Engineer: How does a small helical binder cover a surface where greasy side chains sit among charged ones and exposed backbone? Our target is a transcriptional activator from Actinomycetes, possibly just one domain of it.

The target sequence: MLDGTEAVKRASQFELPADTPRERVGHHWIDLARGQLYHGDRRQALVALQKARRIAPSQTRYHPMVHETIRVLVHHEHRRSDTLSGFARWIGLKL

The starting minibinder, 86 residues long: PSPAEKARLEKSIEQLRELLRSLLRAIRKTRENGGDPDYLEKLEDAYQIAKMAMIVHFSLYFGSFDEGLDAAQRIFDEVEREDRAQ

Predicted starting complex, target first:
């Protein structure tokens, strides 16, 4: 059982087994982001997209569902976070 | 996935289960002690990140997002029930 500080660090750094195909992992993060958005969990949707970006950047950058998810997030955010704005710029979404 | 891939995913899932338990305990103790709200927010964020990681692990394990989500949800319910009993 980890203390709280170590548990936070462990969660942020937790990765799939090293031999897991990157594109398959990225695909599941994209699916999760879409599901999170559908249920109104916008913050978690963006976190999932950031995970997908990290593991499979080319797949994520050009993925139609990623573009749609980001477009919806930007539409719902009256004040855009630096993270959301940076992600939108990275995929080429004009704001 | 191969039996070896499944075994590695199972091991990671067990590590994630323990991580969820650790985070829930830390959240409960911080709330009980009137702890730092910034620290509480970090704990709650970490818990959500760990839950998402478990969903992805189970999705890979079953080769199905829907089955993965269902399996992960059963674990979330279990660990949250255990923590409430503390």
């Amino acid at each position: 059982m980890l203390d709280g500080t170590e548990a936070v660090k462990r969660a942020s750094q937790f990765e799939l087994p090293a031999d897991t195909p990157r594109e398959r992992v990225g695909h599941h993060w994209i699916d999760l982001a879409r599901g999170q958005l559908y249920h109104g969990d916008r913050r978690q949707a963006l976190v999932a997209l950031q995970k997908a970006r990290r593991i499979a950047p080319s797949q994520t950058r050009y993925h139609p569902m990623v573009h749609e998810t980001i477009r919806v997030l930007v539409h719902h955010e009256h004040r855009r976070s630096d993270t959301l704005s940076g992600f939108a710029r990275w995929i080429g979404l004009k704001l | 996935p191969s039996p070896a891939e499944k075994a590695r995913l199972e091991k990671s899932i067990e590590q994630l289960r323990e991580l969820l338990r650790s985070l829930l305990r830390a959240i409960r103790k911080t709330r009980e002690n009137g702890g730092d709200p910034d620290y509480l927010e970090k704990l709650e964020d970490a818990y959500q990140i760990a839950k998402m990681a478990m969903i992805v692990h189970f999705s890979l394990y079953f080769g199905s997002f829907d089955e993965g989500l269902d399996a992960a949800q059963r674990i979330f319910d279990e660990v949250e029930r255990e923590d409430r009993a503390q």

Analyst: Binder helix 1 runs along the target from Met1 to Asp19, helix 2 crosses target Val8, Phe14, His28, Trp29, Leu32 and Arg43, and helix 3 adds binder Phe65. Every structure here is a model, and each effect on binding is a computational judgment of that model's interface, not a measurement.

Engineer: Each step alters the incumbent, the best binder so far. Is binding worse or better with His57 to Leu?

Analyst: Better, by prediction, so Leu57 is kept. Both side chains reach from helix 2 to target Phe14 and Leu16, and leucine probably suits that oily pair better than a polar imidazole does. Nearby packing shifts too: target Phe14 gains binder Ala53 and loses binder Ser12 and Gln15.

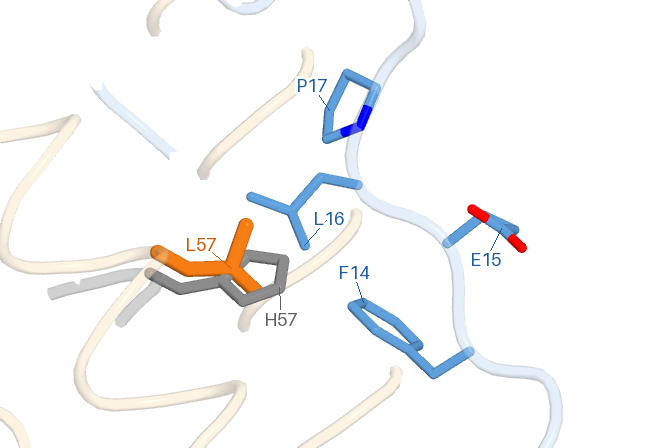
His57 to Leu beside target Phe14, Leu16 and Pro17, with the old side chain gray, the new one orange and target residues blue. These views use one predicted model apiece and draw its polar contacts as dashes; some don't hold up in repeat predictions, and the text doesn't count them.

Engineer: Would swapping the incumbent for a variant with Ala46 to Gly and Leu57 to Phe improve our hit?

Analyst: No, a predicted setback, and neither stays. In helix 2, Ala46 rests against target Val8, whereas glycine only grazes target Ala11 and generally destabilizes helices. Phe57 keeps target Phe14 but trades Leu16 for Glu15 and Pro17. Either substitution could be responsible.

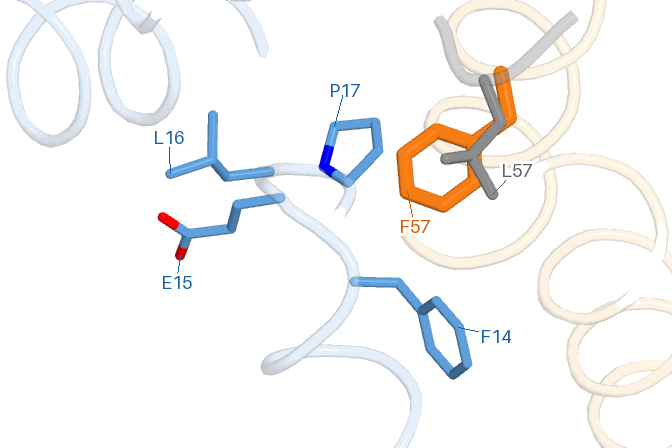
Leu57 to Phe with target Phe14, Glu15, Leu16 and Pro17.

Engineer: Is binding better after Ser22 to Trp and Glu41 to Gln, or not?

Analyst: It's predicted to be far worse, so both are dropped. Ser22, in helix 1, hydrogen bonds to the backbone of target Leu2. Tryptophan spreads over target Leu2, Asp3, Gly4 and Ala7 without that bond, and binder Leu23 loses target Ala7 and Val8, which suggests crowding. Gln41, in helix 2, also gives up a salt bridge to target Arg43.

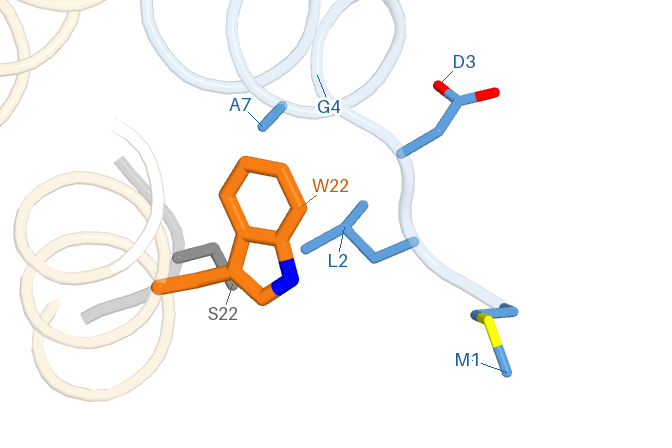
Ser22 to Trp with target Leu2, Asp3, Gly4 and Ala7.

Engineer: Up, down, or flat: binding after Glu41 to Tyr?

Analyst: Flat in the model, and Glu41 stays. Tyrosine loses the salt bridge and hardly reaches target Arg43. That bridge seems dispensable, perhaps because binder Asp45 pairs with the same arginine. This makes Trp22 the likelier cause of the previous setback.

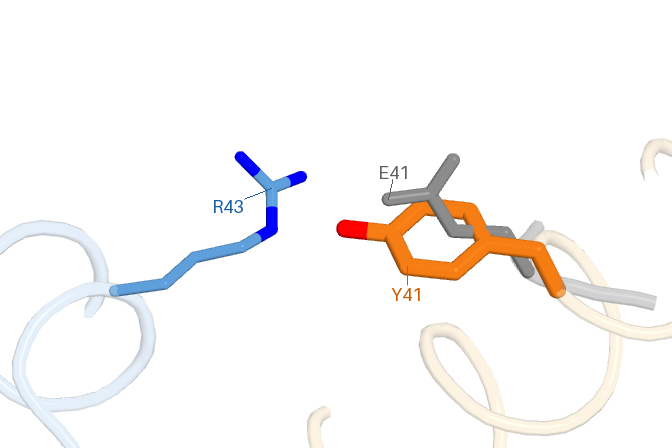
Glu41 to Tyr with target Arg43.

Engineer: Is binding worse or better with Ser59 to Ala?

Analyst: It's computed to be better, and Ala59 joins the incumbent. Both residues sit in helix 2 against target His28, so the contacts don't explain the gain. Alanine may help by favoring the helix, or by sparing a hydroxyl the cost of leaving water.

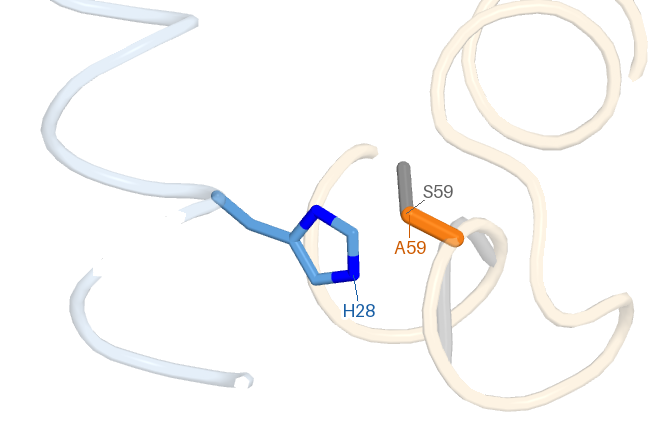
Ser59 to Ala with target His28.

Engineer: Would the Glu32 to Arg variant improve on the incumbent?

Analyst: No, the prediction is a lateral change, so Glu32 remains. Neither side chain at this helix 1 position makes lasting contact with the target, which is probably why reversing the charge matters so little.

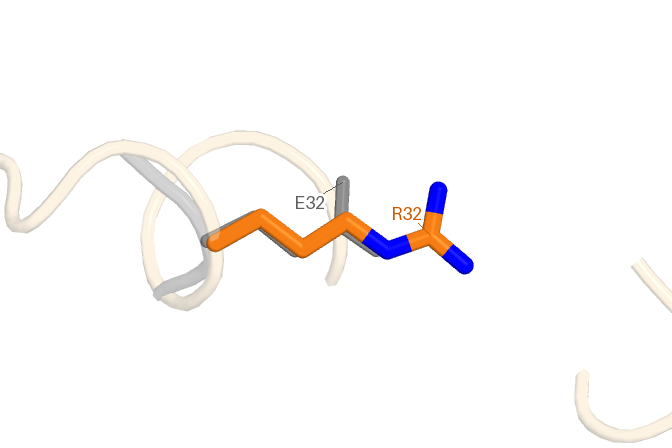
Glu32 to Arg, with no target residue near enough to draw.

Engineer: Is binding better after Met52 to Gln and Leu57 to Phe, or not?

Analyst: Not better; it's modelled as unchanged, and neither is adopted. Met52, in helix 2, touches target Trp29, Leu32, Gln36, Gln44 and Val47. Glutamine loses Val47 but hydrogen bonds to Gln36 and the backbone of Gln44. Phe57 again leaves target Leu16 and reaches Pro17, which loses binder Arg8 and Ser12. The substitutions may cancel, or both may be neutral.

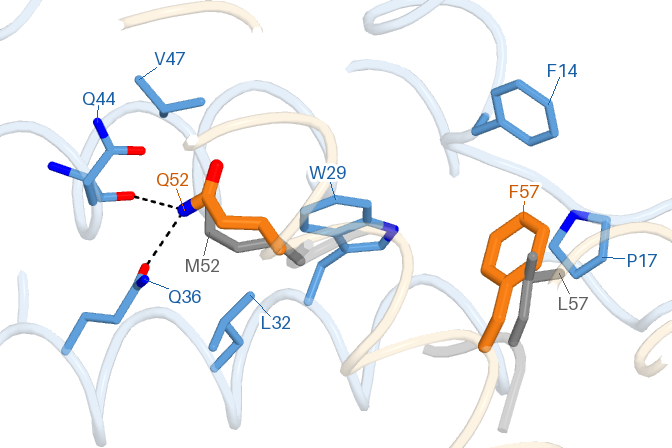
Met52 to Gln and Leu57 to Phe with target Phe14, Pro17, Trp29, Gln36 and Gln44.

Engineer: Up, down, or flat: binding after Met52 to Gln with Ala53 to Asn?

Analyst: Up, by prediction, and both carry forward. Gln52 makes the same two hydrogen bonds while lying against target Trp29 and Leu32, so its amide plausibly suits this border between oily and polar surface. Next door, Asn53 keeps alanine's contact with target Phe14 and extends to Trp29. Neither substitution appears alone, so the credit belongs to the pair.

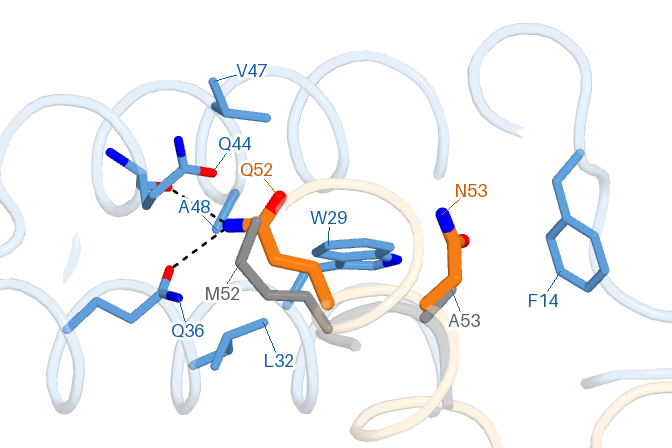
Met52 to Gln and Ala53 to Asn with target Phe14, Trp29, Leu32, Gln36 and Gln44.

Engineer: Is binding worse or better with Ser12 to Val and Leu23 to Trp?

Analyst: Far worse in the prediction, and the incumbent stands. In helix 1, Ser12 touches target Pro17, and Leu23 fits against target Ala7 and Val8. The variant can't be placed reliably on the target, so its contacts are unknown. Tryptophan may be too bulky, but this step can't separate the substitutions.

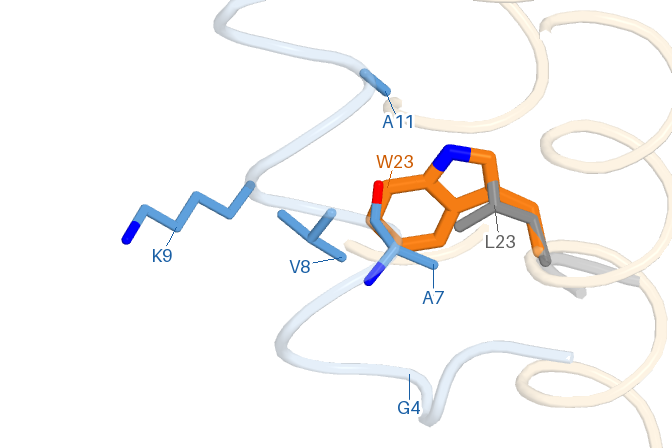
Leu23 to Trp, laid onto the earlier design's pose, with target Gly4, Ala7, Val8 and Ala11.

Engineer: Would swapping the incumbent for the Arg25 to Lys variant improve our hit?

Analyst: No, it's computed as a lateral change, and Arg25 stays. Both long, positive side chains lie against target Met1 from helix 1, so that contact apparently doesn't need arginine's guanidinium group.

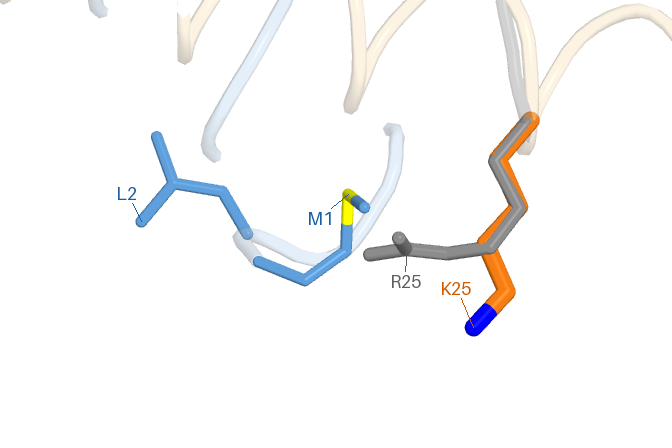
Arg25 to Lys with target Met1 and Leu2.

Engineer: Is binding better after Leu23 to Phe, or not?

Analyst: It's expected to be far worse, so Leu23 is retained. The ring keeps target Ala7 but moves from Val8 to Ala11. Binder Leu19 loses target Ala7, and binder Ser22 loses its hydrogen bond to the target backbone. A rigid ring probably can't fit where leucine does and displaces helix 1, which could also explain the Trp23 variant.

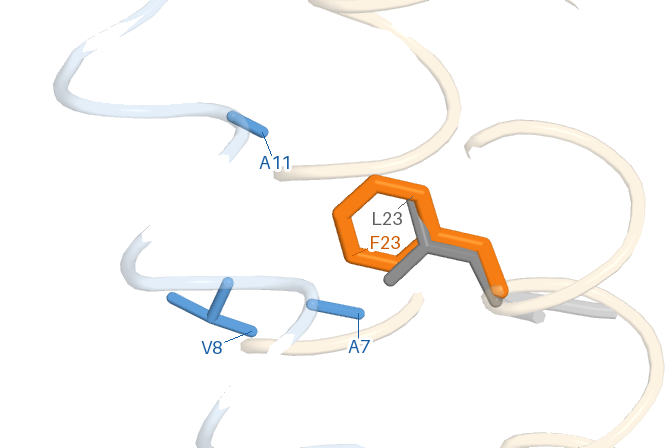
Leu23 to Phe with target Ala7, Val8 and Ala11.

Engineer: Up, down, or flat: binding after Gln48 to His?

Analyst: Flat, as modelled, so Gln48 remains. Either polar side chain leans from helix 2 onto target Gln44, and the ring finds no additional partner.

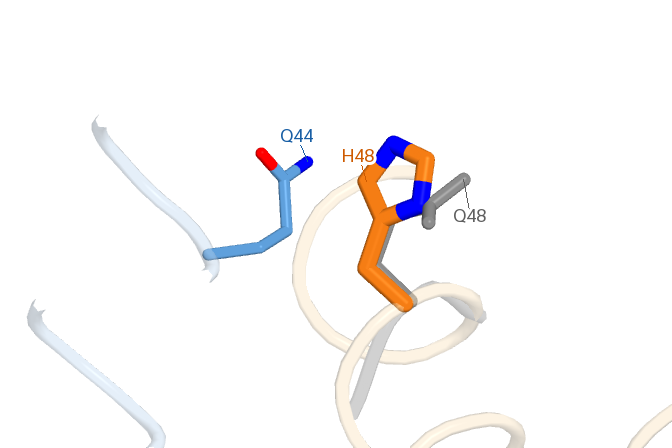
Gln48 to His with target Gln44.

Engineer: Is binding worse or better with Ser12 to Phe?

Analyst: Neither; predicted binding is unchanged, and Ser12 stays. Serine touches only target Pro17, while phenylalanine also covers target Phe14 and Leu16. However, binder Arg8 loses its packing against target Pro17 and Asp19, so the new contacts may simply offset the lost ones.

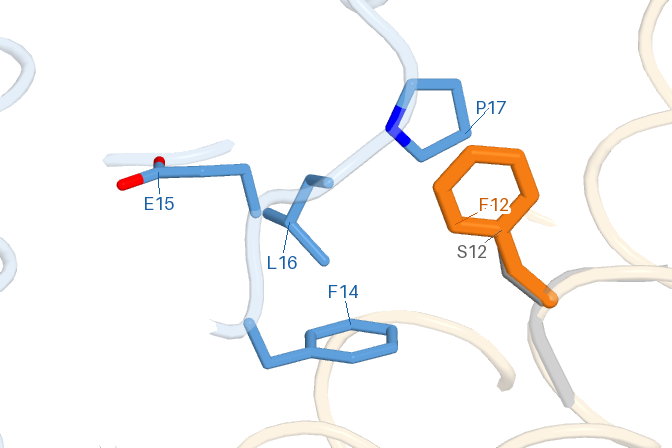
Ser12 to Phe with target Phe14, Leu16 and Pro17.

Engineer: Would a variant with Gln52 to Ala and Val56 to Thr improve on the incumbent?

Analyst: No, a large predicted setback, and both are discarded. Ala52 loses both hydrogen bonds and only brushes target Trp29 and Leu32. One turn along helix 2, Val56 sits against target His28 and Trp29, whereas the similarly shaped but polar threonine meets target Leu16 instead. Both substitutions withdraw packing from Trp29, a plausible cause, though their shares are unknown.

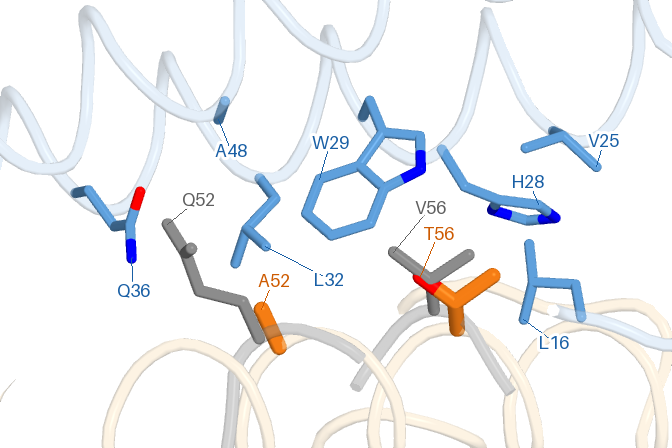
Gln52 to Ala and Val56 to Thr with target Leu16, His28, Trp29, Leu32 and Gln36.

Engineer: Is binding better after Ala59 to Tyr, or not?

Analyst: It's far worse in the model, so Ala59 holds. Tyrosine still touches target His28, but binder Phe65 loses target Leu32. With alanine ahead of serine and far ahead of tyrosine, the likely reading is a tight spot that prefers a small, nonpolar side chain.

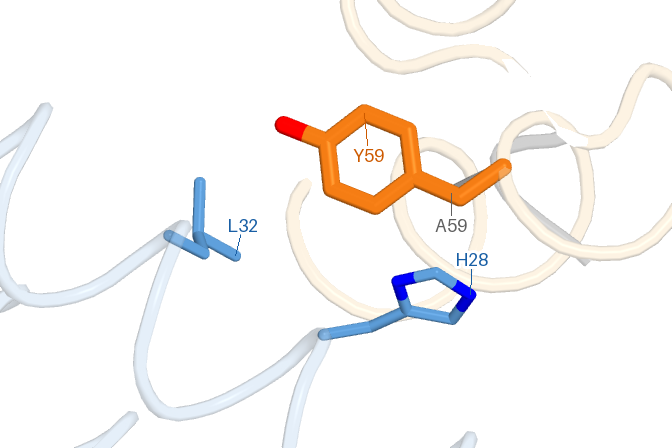
Ala59 to Tyr with target His28 and Leu32.

Engineer: Up, down, or flat: binding after Asn53 to Ile?

Analyst: Flat, by prediction, and Asn53 stays. Both residues touch target Phe14 and Trp29, while Phe14 trades binder Leu57 for binder Ser12. Since a hydrocarbon does about as well as an amide, filling this space may matter more than polarity.

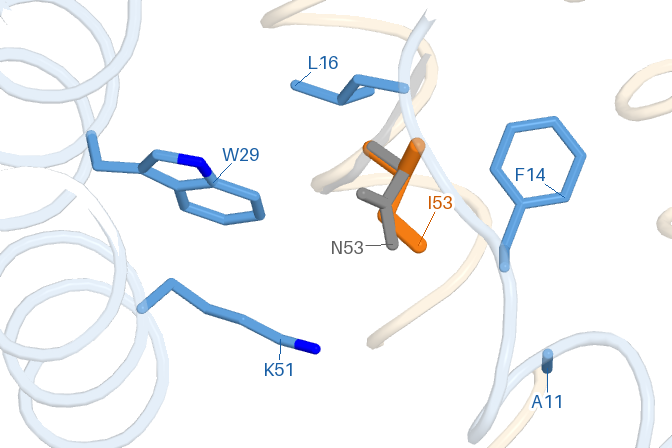
Asn53 to Ile with target Ala11, Phe14, Leu16 and Trp29.

Engineer: Which design comes out best overall?

Analyst: The one carrying Met52 to Gln, Ala53 to Asn, His57 to Leu and Ser59 to Ala, all in helix 2. It is predicted to bind far better than the start, and its interface is modelled with confidence.

Its sequence: PSPAEKARLEKSIEQLRELLRSLLRAIRKTRENGGDPDYLEKLEDAYQIAKQNMIVLFALYFGSFDEGLDAAQRIFDEVEREDRAQ

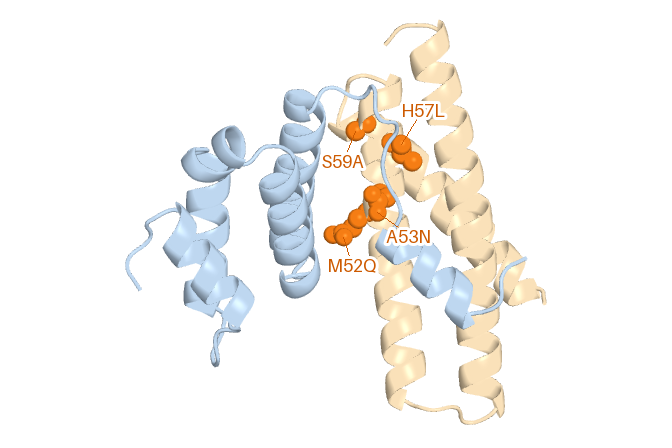
The whole final complex, with the target pale blue, the binder pale orange and side chains that differ from the start as orange spheres.

Engineer: So what does this target want from a binder?

Analyst: The predictions favor a closely fitted helix 2. That means leucine at binder position 57 against target Phe14 and Leu16, and alanine at 59 against target His28. On evidence from paired substitutions, they also favor valine at 56 against target His28 and Trp29, and glutamine at 52, bonding to target Gln36 and the Gln44 backbone. Position 53 takes either asparagine or isoleucine between target Phe14 and Trp29.

In helix 1, they favor leucine at 23 against target Ala7 and Val8, and probably serine at 22, bonding to the backbone of target Leu2. Binder positions 12, 25, 32, 41 and 48 tolerate the single substitutions tried, without gain.

They argue against aromatic bulk at binder positions 23 and 59, and probably 22, and against shortening 52 while making 56 polar. On this surface, predicted binding appears to depend most on side chains that fit without dislodging their neighbors.